Interviewer: The target is the small ribosomal subunit protein bS20c, and the binder is a nanobody.
Target sequence: MANTKSALKSIKKSTRNYIRNRSNKSAVRTIYKRCVNSIAEYTDDTASKVQHQLNFTYSKLDKAVKQGIYHKNKAARKKAQLARLLKLKLNN
Starting design: QVQLVESGGSLVQPGGSLRLSCAASGRPGFLITRGWFRQAPGKEREFVAAINLLEGTTNYADSAKGRFTLSRDNTKNTVYLQMNSLKPDDTAVYYCAAARRFLDDYPEGNFDYWGQGTQVTVSS

Predicted structure:
């Protein structure tokens, strides 16, 4: 006979992991979006704050790769997008 | 300075199709969100569709879902609005718009740049 208690426990664990991973992915996307918008509003007065936000976002993207939420190529692409946006602002 | 130029507006019969284009020039690399709005005579300008240029995600107004498709050509800094199954109610001046920000909603005040508009008329 199938072990109903063990099967239920496994389903519960899988559901909990799925919800946690989706929440973590959403949080990383929110941090990325905040960084994009911080760069869009860049001024000389906010330069230090924007650099701090960029560093924080790079760290979170790296953590997302370690956690298996992002593939390394996705994180690298998002870092490159942020760097390009900042470069455009600084050269403007 | 960013400039947006629409094209492709025309007179079409009900049930017909039309493709609008919006080309961006003048340092369009700042643009994060591109969208389309429309304004029928005597009405407020209303949202039609938007695309996020960093993630490629699209969002459509209910009136456009299933009939309109937004796409892009990054090498030409151009977005397209493919409009199928056109109805007389789709008659309007269509404006493209762009924002420097990653947007969560699309009131017209969230957009930084606007095109001149292109007329779409759906009538027999």
């Amino acid at each position: 006979m199938a072990n109903t208690k063990s099967a239920l426990k496994s389903i519960k664990k899988s559901t909990r992991n799925y919800i946690r991973n989706r929440s973590n992915k959403s949080a990383v996307r929110t941090i990325y979006k905040r960084c994009v918008n911080s760069i869009a509003e860049y001024t000389d007065d906010t330069a230090s704050k924007v650099q701090h936000q960029l560093n924080f976002t790079y760290s979170k993207l790296d953590k997302a790769v370690k956690q298996g939420i992002y593939h390394k190529n996705k994180a690298a692409r998002k870092k490159a997008q942020l760097a390009r946006l900042l470069k455009l602002k600084l050269n403007n | 300075q960013v400039q947006l130029v629409e094209s492709g507006g025309s007179l079409v019969q009900p049930g017909g199709s039309l493709r609008l284009s919006c080309a961006a020039s003048g340092r369009p690399g700042f643009l994060i969100t591109r969208g389309w709005f429309r304004q029928a005579p005597g009405k407020e300008r209303e949202f039609v569709a938007a695309i996020n240029l960093l993630e490629g995600t699209t969002n459509y107004a209910d009136s456009a879902k299933g009939r309109f498709t937004l796409s892009r050509d990054n090498t030409k800094n151009t977005v397209y609005l493919q409009m199928n199954s056109l109805k007389p109610d789709d008659t309007a001046v269509y404006y493209c718009a762009a924002a420097r920000r990653f947007l969560d909603d699309y009131p017209e005040g969230n957009f930084d740049y606007w095109g001149q508009g292109t007329q779409v008329t759906v009538s027999s």
Residues are numbered sequentially along each chain as shown.

Designer: Structures and effects alike are computed: each effect comes from comparing how a structure prediction model scores the interfaces, and nothing here is measured.

Interviewer: The first candidate changes one residue in the binder's CDR1, Ile32Leu. How does it compare with the starting design, which serves as the first baseline?

Designer: Predicted binding is much weaker, so the baseline stays. In the baseline, the binder's Ile32 packs against Val36 and Leu85 of the target, a greasy patch. Leucine is just as greasy and about the same size, but the model can't place Leu32 with any confidence. A likely reason is shape: isoleucine branches right beside the backbone, leucine one carbon further out.

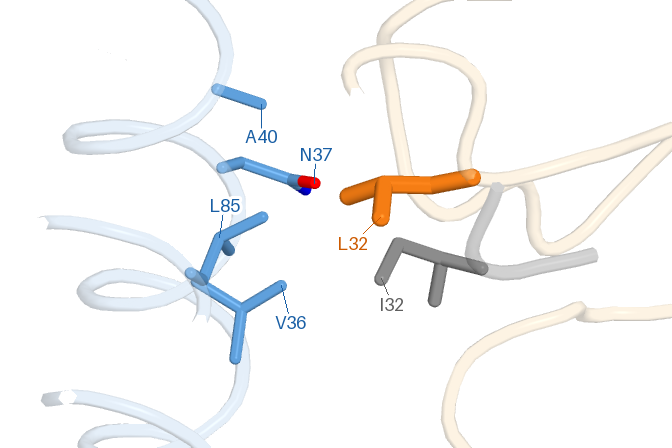
Ile32Leu in close-up, with the old side chain in gray, the new one in orange and the target's Val36, Asn37, Ala40 and Leu85 in blue. Only one of the repeated predictions is pictured each time, with dashes for its possible hydrogen bonds; the text follows the consensus of the predictions, so the two can differ.

Interviewer: Next is a CDR3 mutation, Phe102Pro, on the same baseline. What happens?

Designer: The modelled interaction gets much weaker, and the baseline is kept. The binder's Phe102 lies over the target's Arg29 and Lys33, while its backbone hydrogen-bonds to Asn37. For Pro102 there is no reliable placement, so we can't say which of those contacts survive. Proline is smaller than phenylalanine and stiffens the chain, and either property could plausibly hurt here.

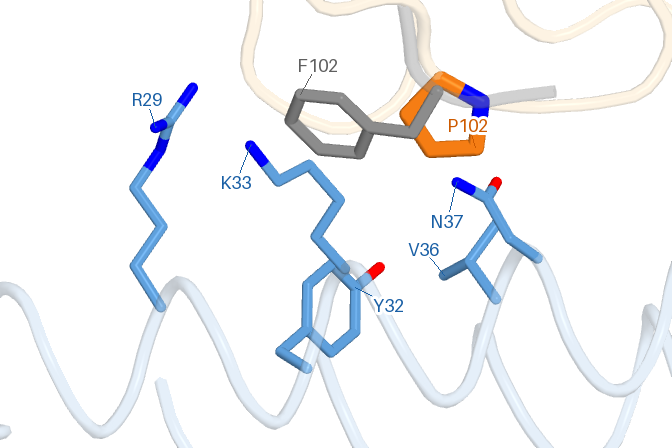
Phe102Pro, with the variant laid onto the earlier design's pose, beside the target's Arg29, Tyr32, Lys33, Val36 and Asn37.

Interviewer: Now CDR2. This candidate carries Leu54Phe, a larger, aromatic side chain. Does it help?

Designer: No, it is predicted to weaken binding, though less severely than the previous two, and it isn't carried forward. Leu54 of the binder touches Tyr32, Val36 and Gln81 of the target, and its backbone hydrogen-bonds to Gln81. The position of Phe54 is uncertain in the model. The simplest inference is that the bulkier ring doesn't fit well in a space that leucine fills.

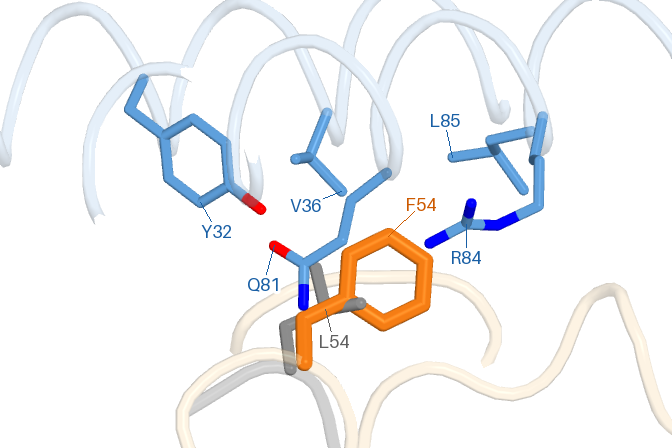
Leu54Phe in close-up, with the target's Tyr32, Val36, Gln81, Arg84 and Leu85.

Interviewer: The next candidate pairs two CDR2 mutations, Leu54Val and Glu55Asp. Both shorten a side chain while keeping its character. What does the prediction say?

Designer: Predicted binding is greatly reduced, and the baseline stands. Besides the Leu54 contacts, the change affects the binder's Glu55, which packs against the target's Arg29 and forms salt bridges with both Arg29 and Lys78. Neither new residue is confidently placed. Shorter side chains may reach the target less well, but the two mutations came together, so the loss can't be assigned to either one.

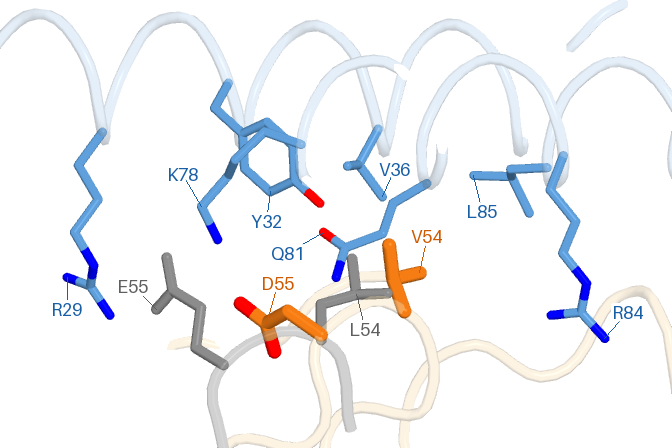
Leu54Val and Glu55Asp in close-up, with the target's Arg29, Tyr32, Val36, Lys78, Gln81, Arg84 and Leu85.

Interviewer: Another pair: Gly29Asp in CDR1 and Phe102Met in CDR3. Where does that land?

Designer: Predicted binding is improved, and this design becomes the baseline. Asp29 now packs on the target's Leu88, whereas Gly29 had a backbone hydrogen bond to Arg84. Met102 keeps the backbone hydrogen bond to Asn37 and packs on Tyr32, Lys33 and Val36, where Phe102 had covered Arg29 and Lys33. Methionine is long, flexible and greasy, which may suit that mixed surface. Still, the candidate doesn't show which mutation brings the gain.

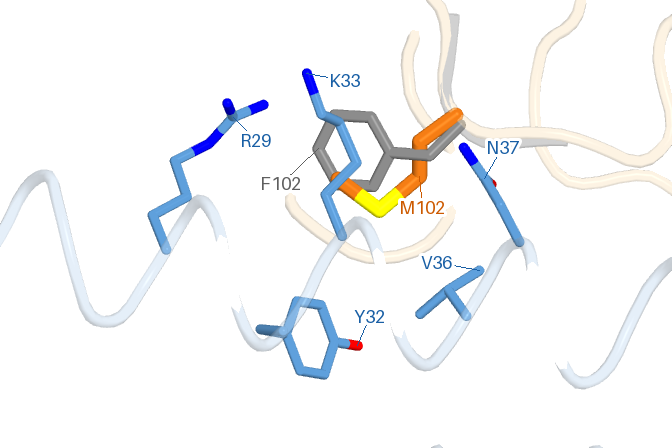
Phe102Met in close-up, with the target's Arg29, Tyr32, Lys33, Val36 and Asn37.

Interviewer: Position 102 changes again, on the new baseline: Met102Ile. Is one greasy side chain as good as another?

Designer: Not according to the model: binding is predicted to be much weaker, and the mutation is dropped. Met102 had been packing on Tyr32, Lys33 and Val36 of the target, with its backbone bonded to Asn37. Ile102 has no dependable position. Isoleucine is shorter and more rigid than methionine, so greasiness alone probably isn't enough here.

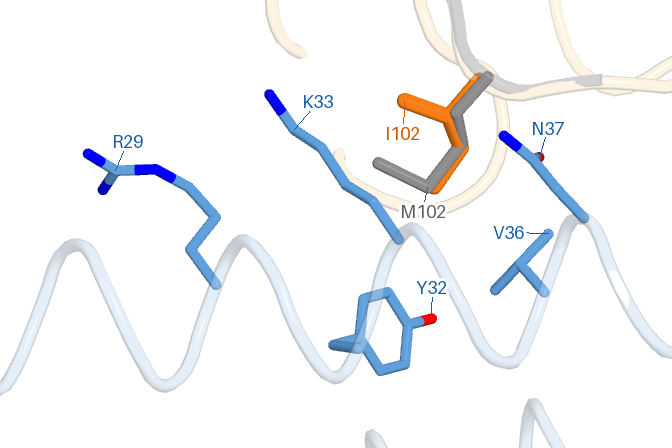
Met102Ile in close-up, with the target's Arg29, Tyr32, Lys33, Val36 and Asn37.

Interviewer: The next candidate makes two CDR3 mutations, Arg101Trp and Gly109Glu. What is the result?

Designer: The modelled interaction gets far weaker, leaving the baseline as it was. The binder's Arg101 packs on the target's Asn37 and forms a salt bridge with Glu41. Tryptophan has no positive charge to offer Glu41, a plausible source of trouble. Gly109 has no steady contact with the target in the baseline. Neither replacement is placed with confidence, and the pair doesn't reveal how much each contributes.

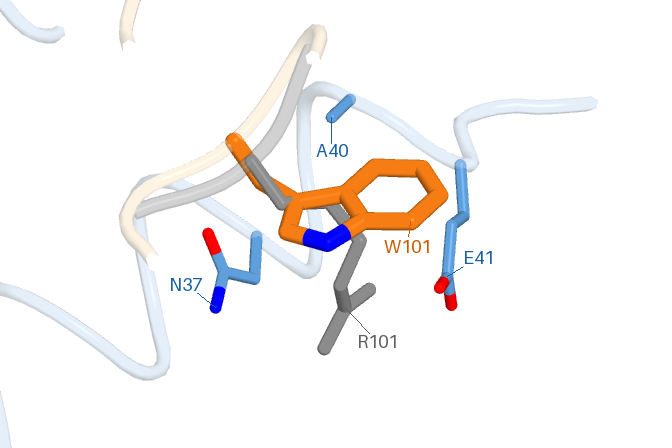
Arg101Trp, with the variant laid onto the earlier design's pose, beside the target's Asn37, Ala40 and Glu41.

Interviewer: Here Asp29Phe in CDR1 is combined with Arg100Asp in CDR3. How does the pair do?

Designer: Predicted binding is weaker, so neither mutation is kept. Phe29 still packs on the target's Leu88, as Asp29 did. Arg100 sat near Lys89, positive beside positive, so a negative aspartate looks sensible on paper. Yet Asp100 makes only slight contact with Ala40 and Lys89. Elsewhere, the binder's Leu54 loses its packing on Tyr32, and Arg101 loses its salt bridge with Glu41. Those losses may outweigh any relief in charge, but the two mutations can't be separated.

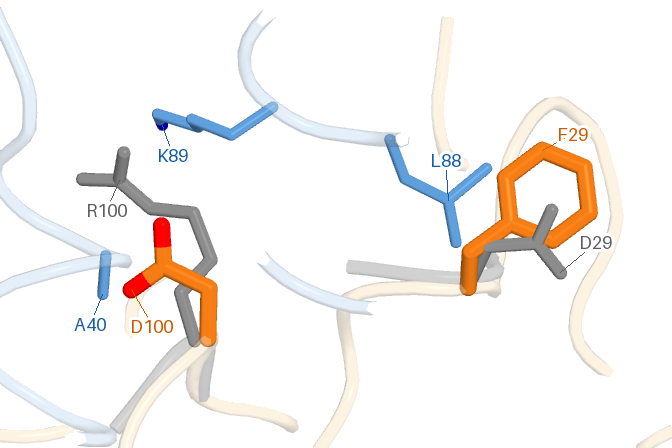
Asp29Phe and Arg100Asp in close-up, with the target's Ala40, Leu88 and Lys89.

Interviewer: Two more CDR3 mutations together: Arg101Asn and Asp104Lys. What does the model predict?

Designer: A much weaker interaction, and the baseline holds. Arg101 faces the target's Glu41, and asparagine has no charge to pair with it. Asp104 packs on the target's Lys33 and forms a salt bridge with it, whereas a lysine there would set two positive charges against each other. Both swaps look unfavorable on charge, though neither new side chain is reliably positioned and their effects can't be told apart.

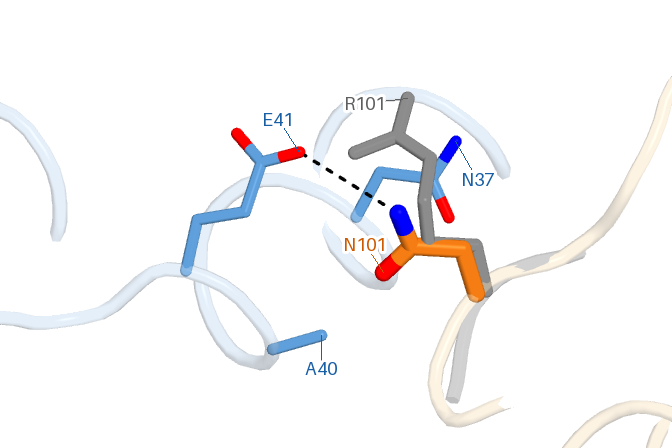
Arg101Asn in close-up, with the target's Asn37, Ala40 and Glu41.

Interviewer: This candidate joins Leu54Ile in CDR2 to Asp104Tyr in CDR3. Better or worse?

Designer: Far worse in predicted binding, and not carried forward. Leu54 touches Tyr32, Val36 and Gln81, and Asp104 pairs with Lys33. Ile54 has the same bulk as leucine in a different shape, while Tyr104 gives up the negative charge that matched the lysine. That lost charge is one likely contributor, but the model places neither residue confidently, and the blame stays shared.

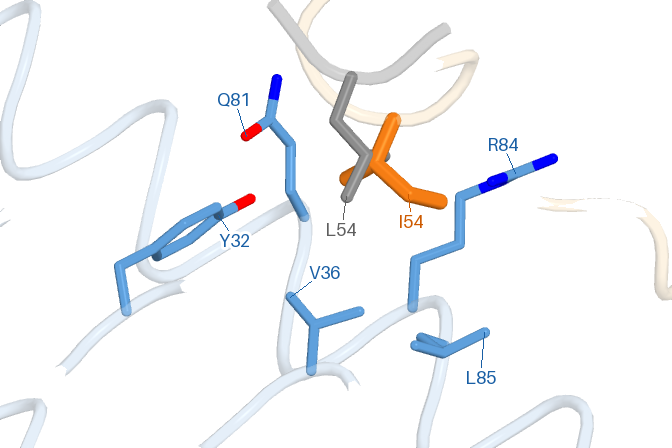
Leu54Ile in close-up, with the target's Tyr32, Val36, Gln81, Arg84 and Leu85.

Interviewer: Back to CDR1, with Asp29Gly and Phe30Ser together. The first restores the starting residue. What changes?

Designer: Predicted binding is essentially unchanged, so the baseline stays in place. Gly29 recovers the backbone hydrogen bond to the target's Arg84 but gives up Asp29's packing on Leu88. Phe30 also packs on Leu88, while the smaller, polar Ser30 only grazes Leu85 and Leu88. Gains and losses may cancel, which would suggest that this edge of the interface is fairly tolerant.

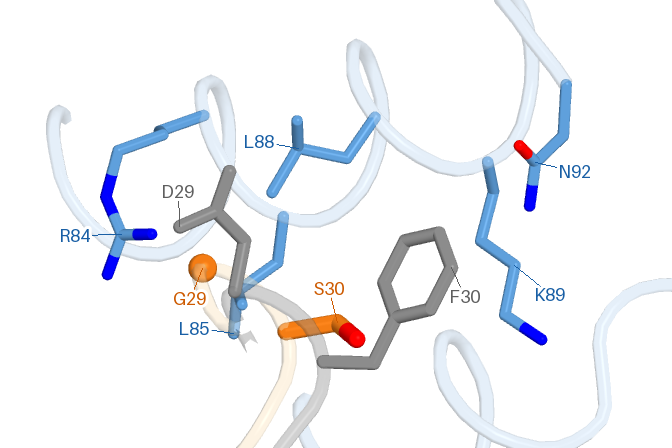
Asp29Gly and Phe30Ser in close-up, with the target's Arg84, Leu85, Leu88, Lys89 and Asn92.

Interviewer: Ile32Leu returns, this time on the current baseline. Does the new background alter the answer?

Designer: It is still predicted to weaken binding, though by less than before, and the baseline keeps its isoleucine. Leu32 is visible this time, making only light contact with Val36, Ala40 and Leu85 of the target, where Ile32 packs on Leu85. The binder's Leu54 also loses its packing on Tyr32 and Gln81. This again fits the idea that leucine's branching suits the spot poorly.

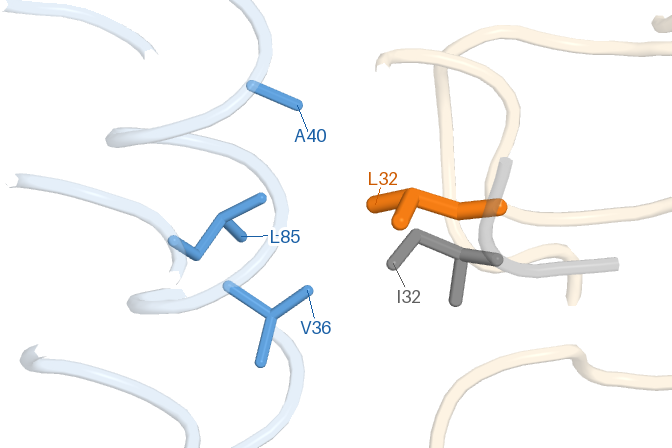
Ile32Leu on the later baseline, in close-up with the target's Val36, Ala40 and Leu85.

Interviewer: A single CDR2 mutation now, Glu55Ala, which removes a charged side chain. How much does that matter?

Designer: A great deal, by the model's reckoning: predicted binding drops sharply, and the mutation is rejected. Glu55 forms salt bridges with two positive target residues, Arg29 and Lys78. Alanine is small and uncharged, so it can't replace them. Its placement is uncertain, but losing that charge match is the natural explanation.

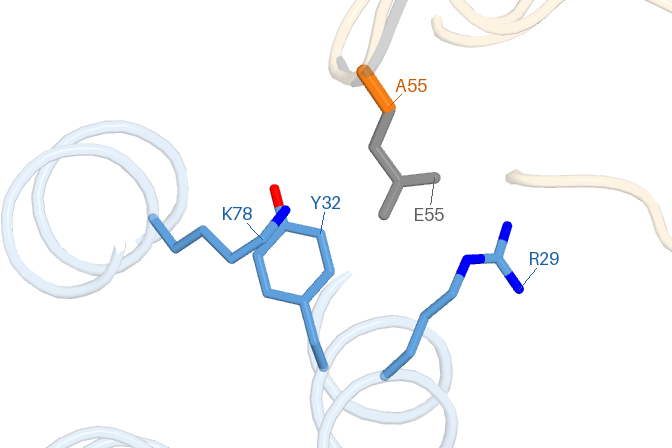
Glu55Ala, with the variant laid onto the earlier design's pose, beside the target's Arg29, Tyr32 and Lys78.

Interviewer: Arg101 is changed by itself here, to isoleucine: Arg101Ile. What follows?

Designer: The interaction is modelled as much weaker, and the arginine remains in the baseline. Arg101 packs on the target's Asn37 and pairs with Glu41. Isoleucine is greasy and uncharged, a poor substitute beside an acidic residue. No trustworthy position emerges for Ile101, so the charge argument is an inference, but this time no second mutation clouds the result.

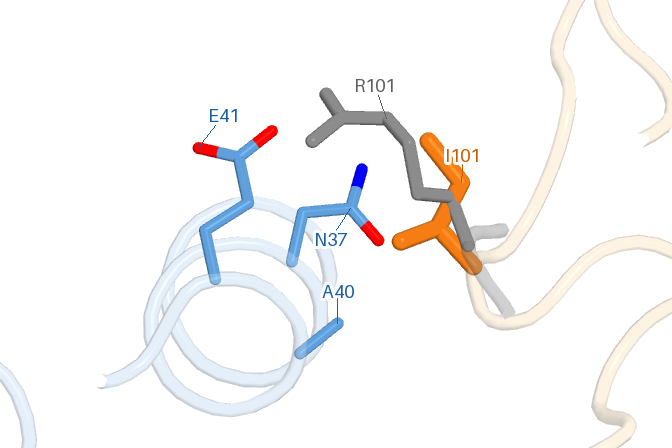
Arg101Ile, with the variant laid onto the earlier design's pose, beside the target's Asn37, Ala40 and Glu41.

Interviewer: And with Arg101Tyr, a large side chain that also has a polar group?

Designer: Again, predicted binding is far weaker, and the baseline doesn't change. Tyrosine has size and some polarity but no positive charge for Glu41, and its position in the model is unclear. Bulk and a polar tip apparently don't make up for the missing arginine.

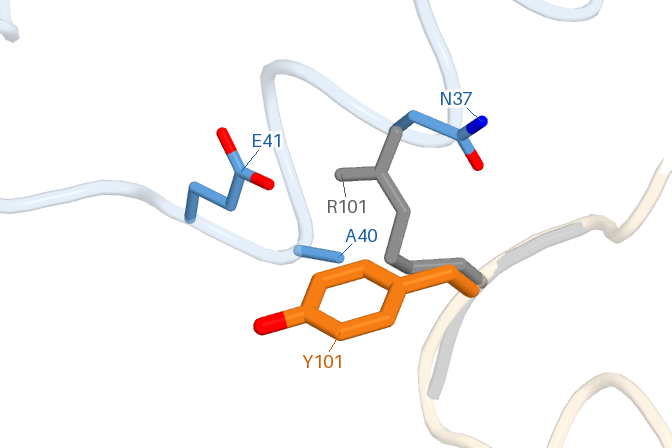
Arg101Tyr, with the variant laid onto the earlier design's pose, beside the target's Asn37, Ala40 and Glu41.

Interviewer: The next pair is Phe30Thr in CDR1 and Leu54Ile in CDR2. What is the verdict?

Designer: The pair is predicted to weaken binding, and it is set aside. Thr30 only brushes Lys89, where Phe30 packed on Leu88. Ile54 packs on Gln81 and Leu85 but loses Tyr32, Val36 and the backbone hydrogen bond to Gln81. The binder's Ile32 gains contact with Ala40 and Glu55 with Tyr32, while Asp29 loses Leu88. Reduced greasy contact may explain the drop, though the share of each mutation is unknown.

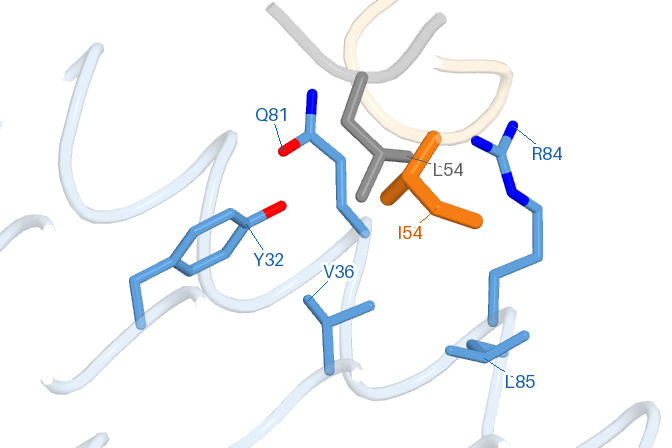
Leu54Ile in close-up, with the target's Tyr32, Val36, Gln81, Arg84 and Leu85.

Interviewer: Position 32 once more, now with a smaller side chain: Ile32Val. How does it fare?

Designer: It is predicted to strengthen binding, and it becomes the new baseline. Val32 packs on both Val36 and Leu85 of the target, where Ile32 had packed on Leu85 alone. Asp29 gains a backbone hydrogen bond to Arg84, and the side chain of Arg100 gains one to the backbone of Ala40. Valine branches next to the backbone, as isoleucine does, but is slightly smaller, which may let it settle better.

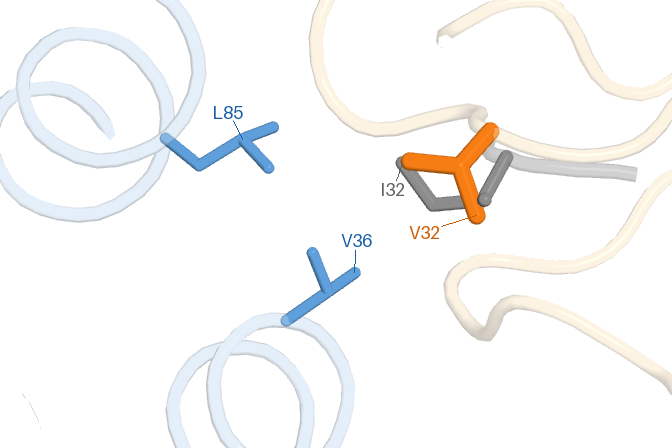
Ile32Val in close-up, with the target's Val36 and Leu85.

Interviewer: On that baseline, Met102Gln keeps a similar length but makes the side chain polar. What does the model say?

Designer: Predicted binding is much weaker, so methionine stays. Gln102 keeps the backbone hydrogen bond to Asn37 and the packing on Lys33 but loses Tyr32 and Val36. Glu55 also loses its salt bridge with Arg29, and Arg100 its bond to the backbone of Ala40. With length nearly matched, the polar side chain is the likeliest culprit.

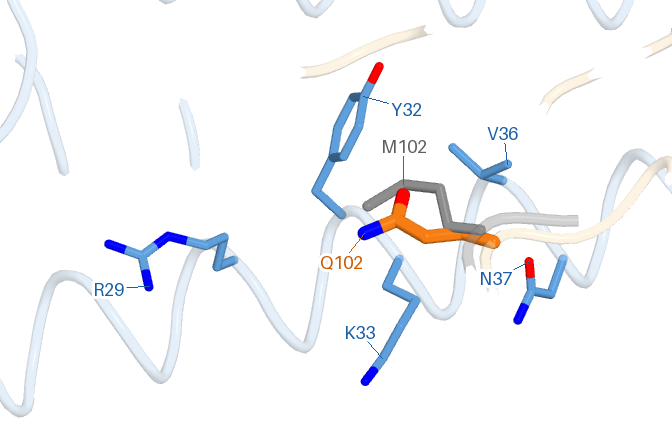
Met102Gln in close-up, with the target's Arg29, Tyr32, Lys33, Val36 and Asn37.

Interviewer: Which design ends up best overall?

Designer: The one with Gly29Asp, Ile32Val and Phe102Met. Its predicted binding is far stronger than the starting design's, although confidence in the modelled interface is only moderate.
Final design: QVQLVESGGSLVQPGGSLRLSCAASGRPDFLVTRGWFRQAPGKEREFVAAINLLEGTTNYADSAKGRFTLSRDNTKNTVYLQMNSLKPDDTAVYYCAAARRMLDDYPEGNFDYWGQGTQVTVSS

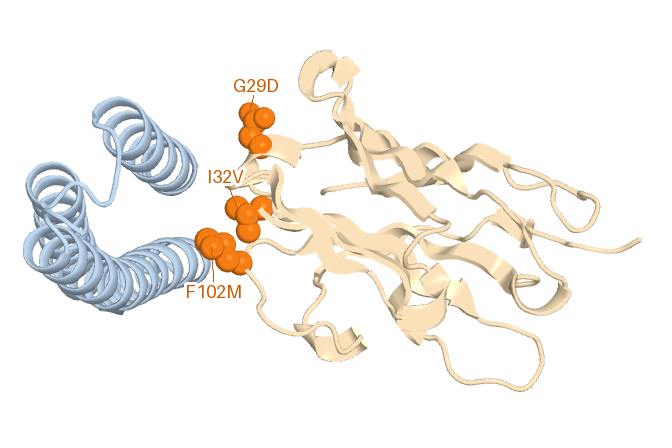
The whole final complex, with the target in pale blue, the binder in pale orange and the side chains that differ from the start shown as orange spheres.

Interviewer: So what does this target want from a binder?

Designer: The predictions favor greasy side chains of the right shape on its Tyr32, Val36, Leu85 and Leu88, ringed by charges that match its own. At binder position 32, they favor valine, then isoleucine, and disfavor leucine. At 54, leucine is the safest choice: phenylalanine alone is weaker, and valine and isoleucine appear only in losing pairs. At 102, a long, flexible, greasy methionine does well, while proline, isoleucine and glutamine do badly. Its edge over phenylalanine is unproven, because it arrived with Asp29.

For charge, keep glutamate at 55 to face Arg29 and Lys78, and arginine at 101. Every replacement tried at 101 is much weaker, two of them as single mutations. Its exact role is less certain, since in the final model it is Arg100 that pairs with Glu41, while Arg101 packs on Asn37. Aspartate at 104 suits Lys33, but it was only ever changed alongside another residue, as was Arg100. Positions 29 and 30 look more forgiving, again judging only from pairs. Above all, avoid removing a charge that has a partner, or assuming that any greasy residue will do.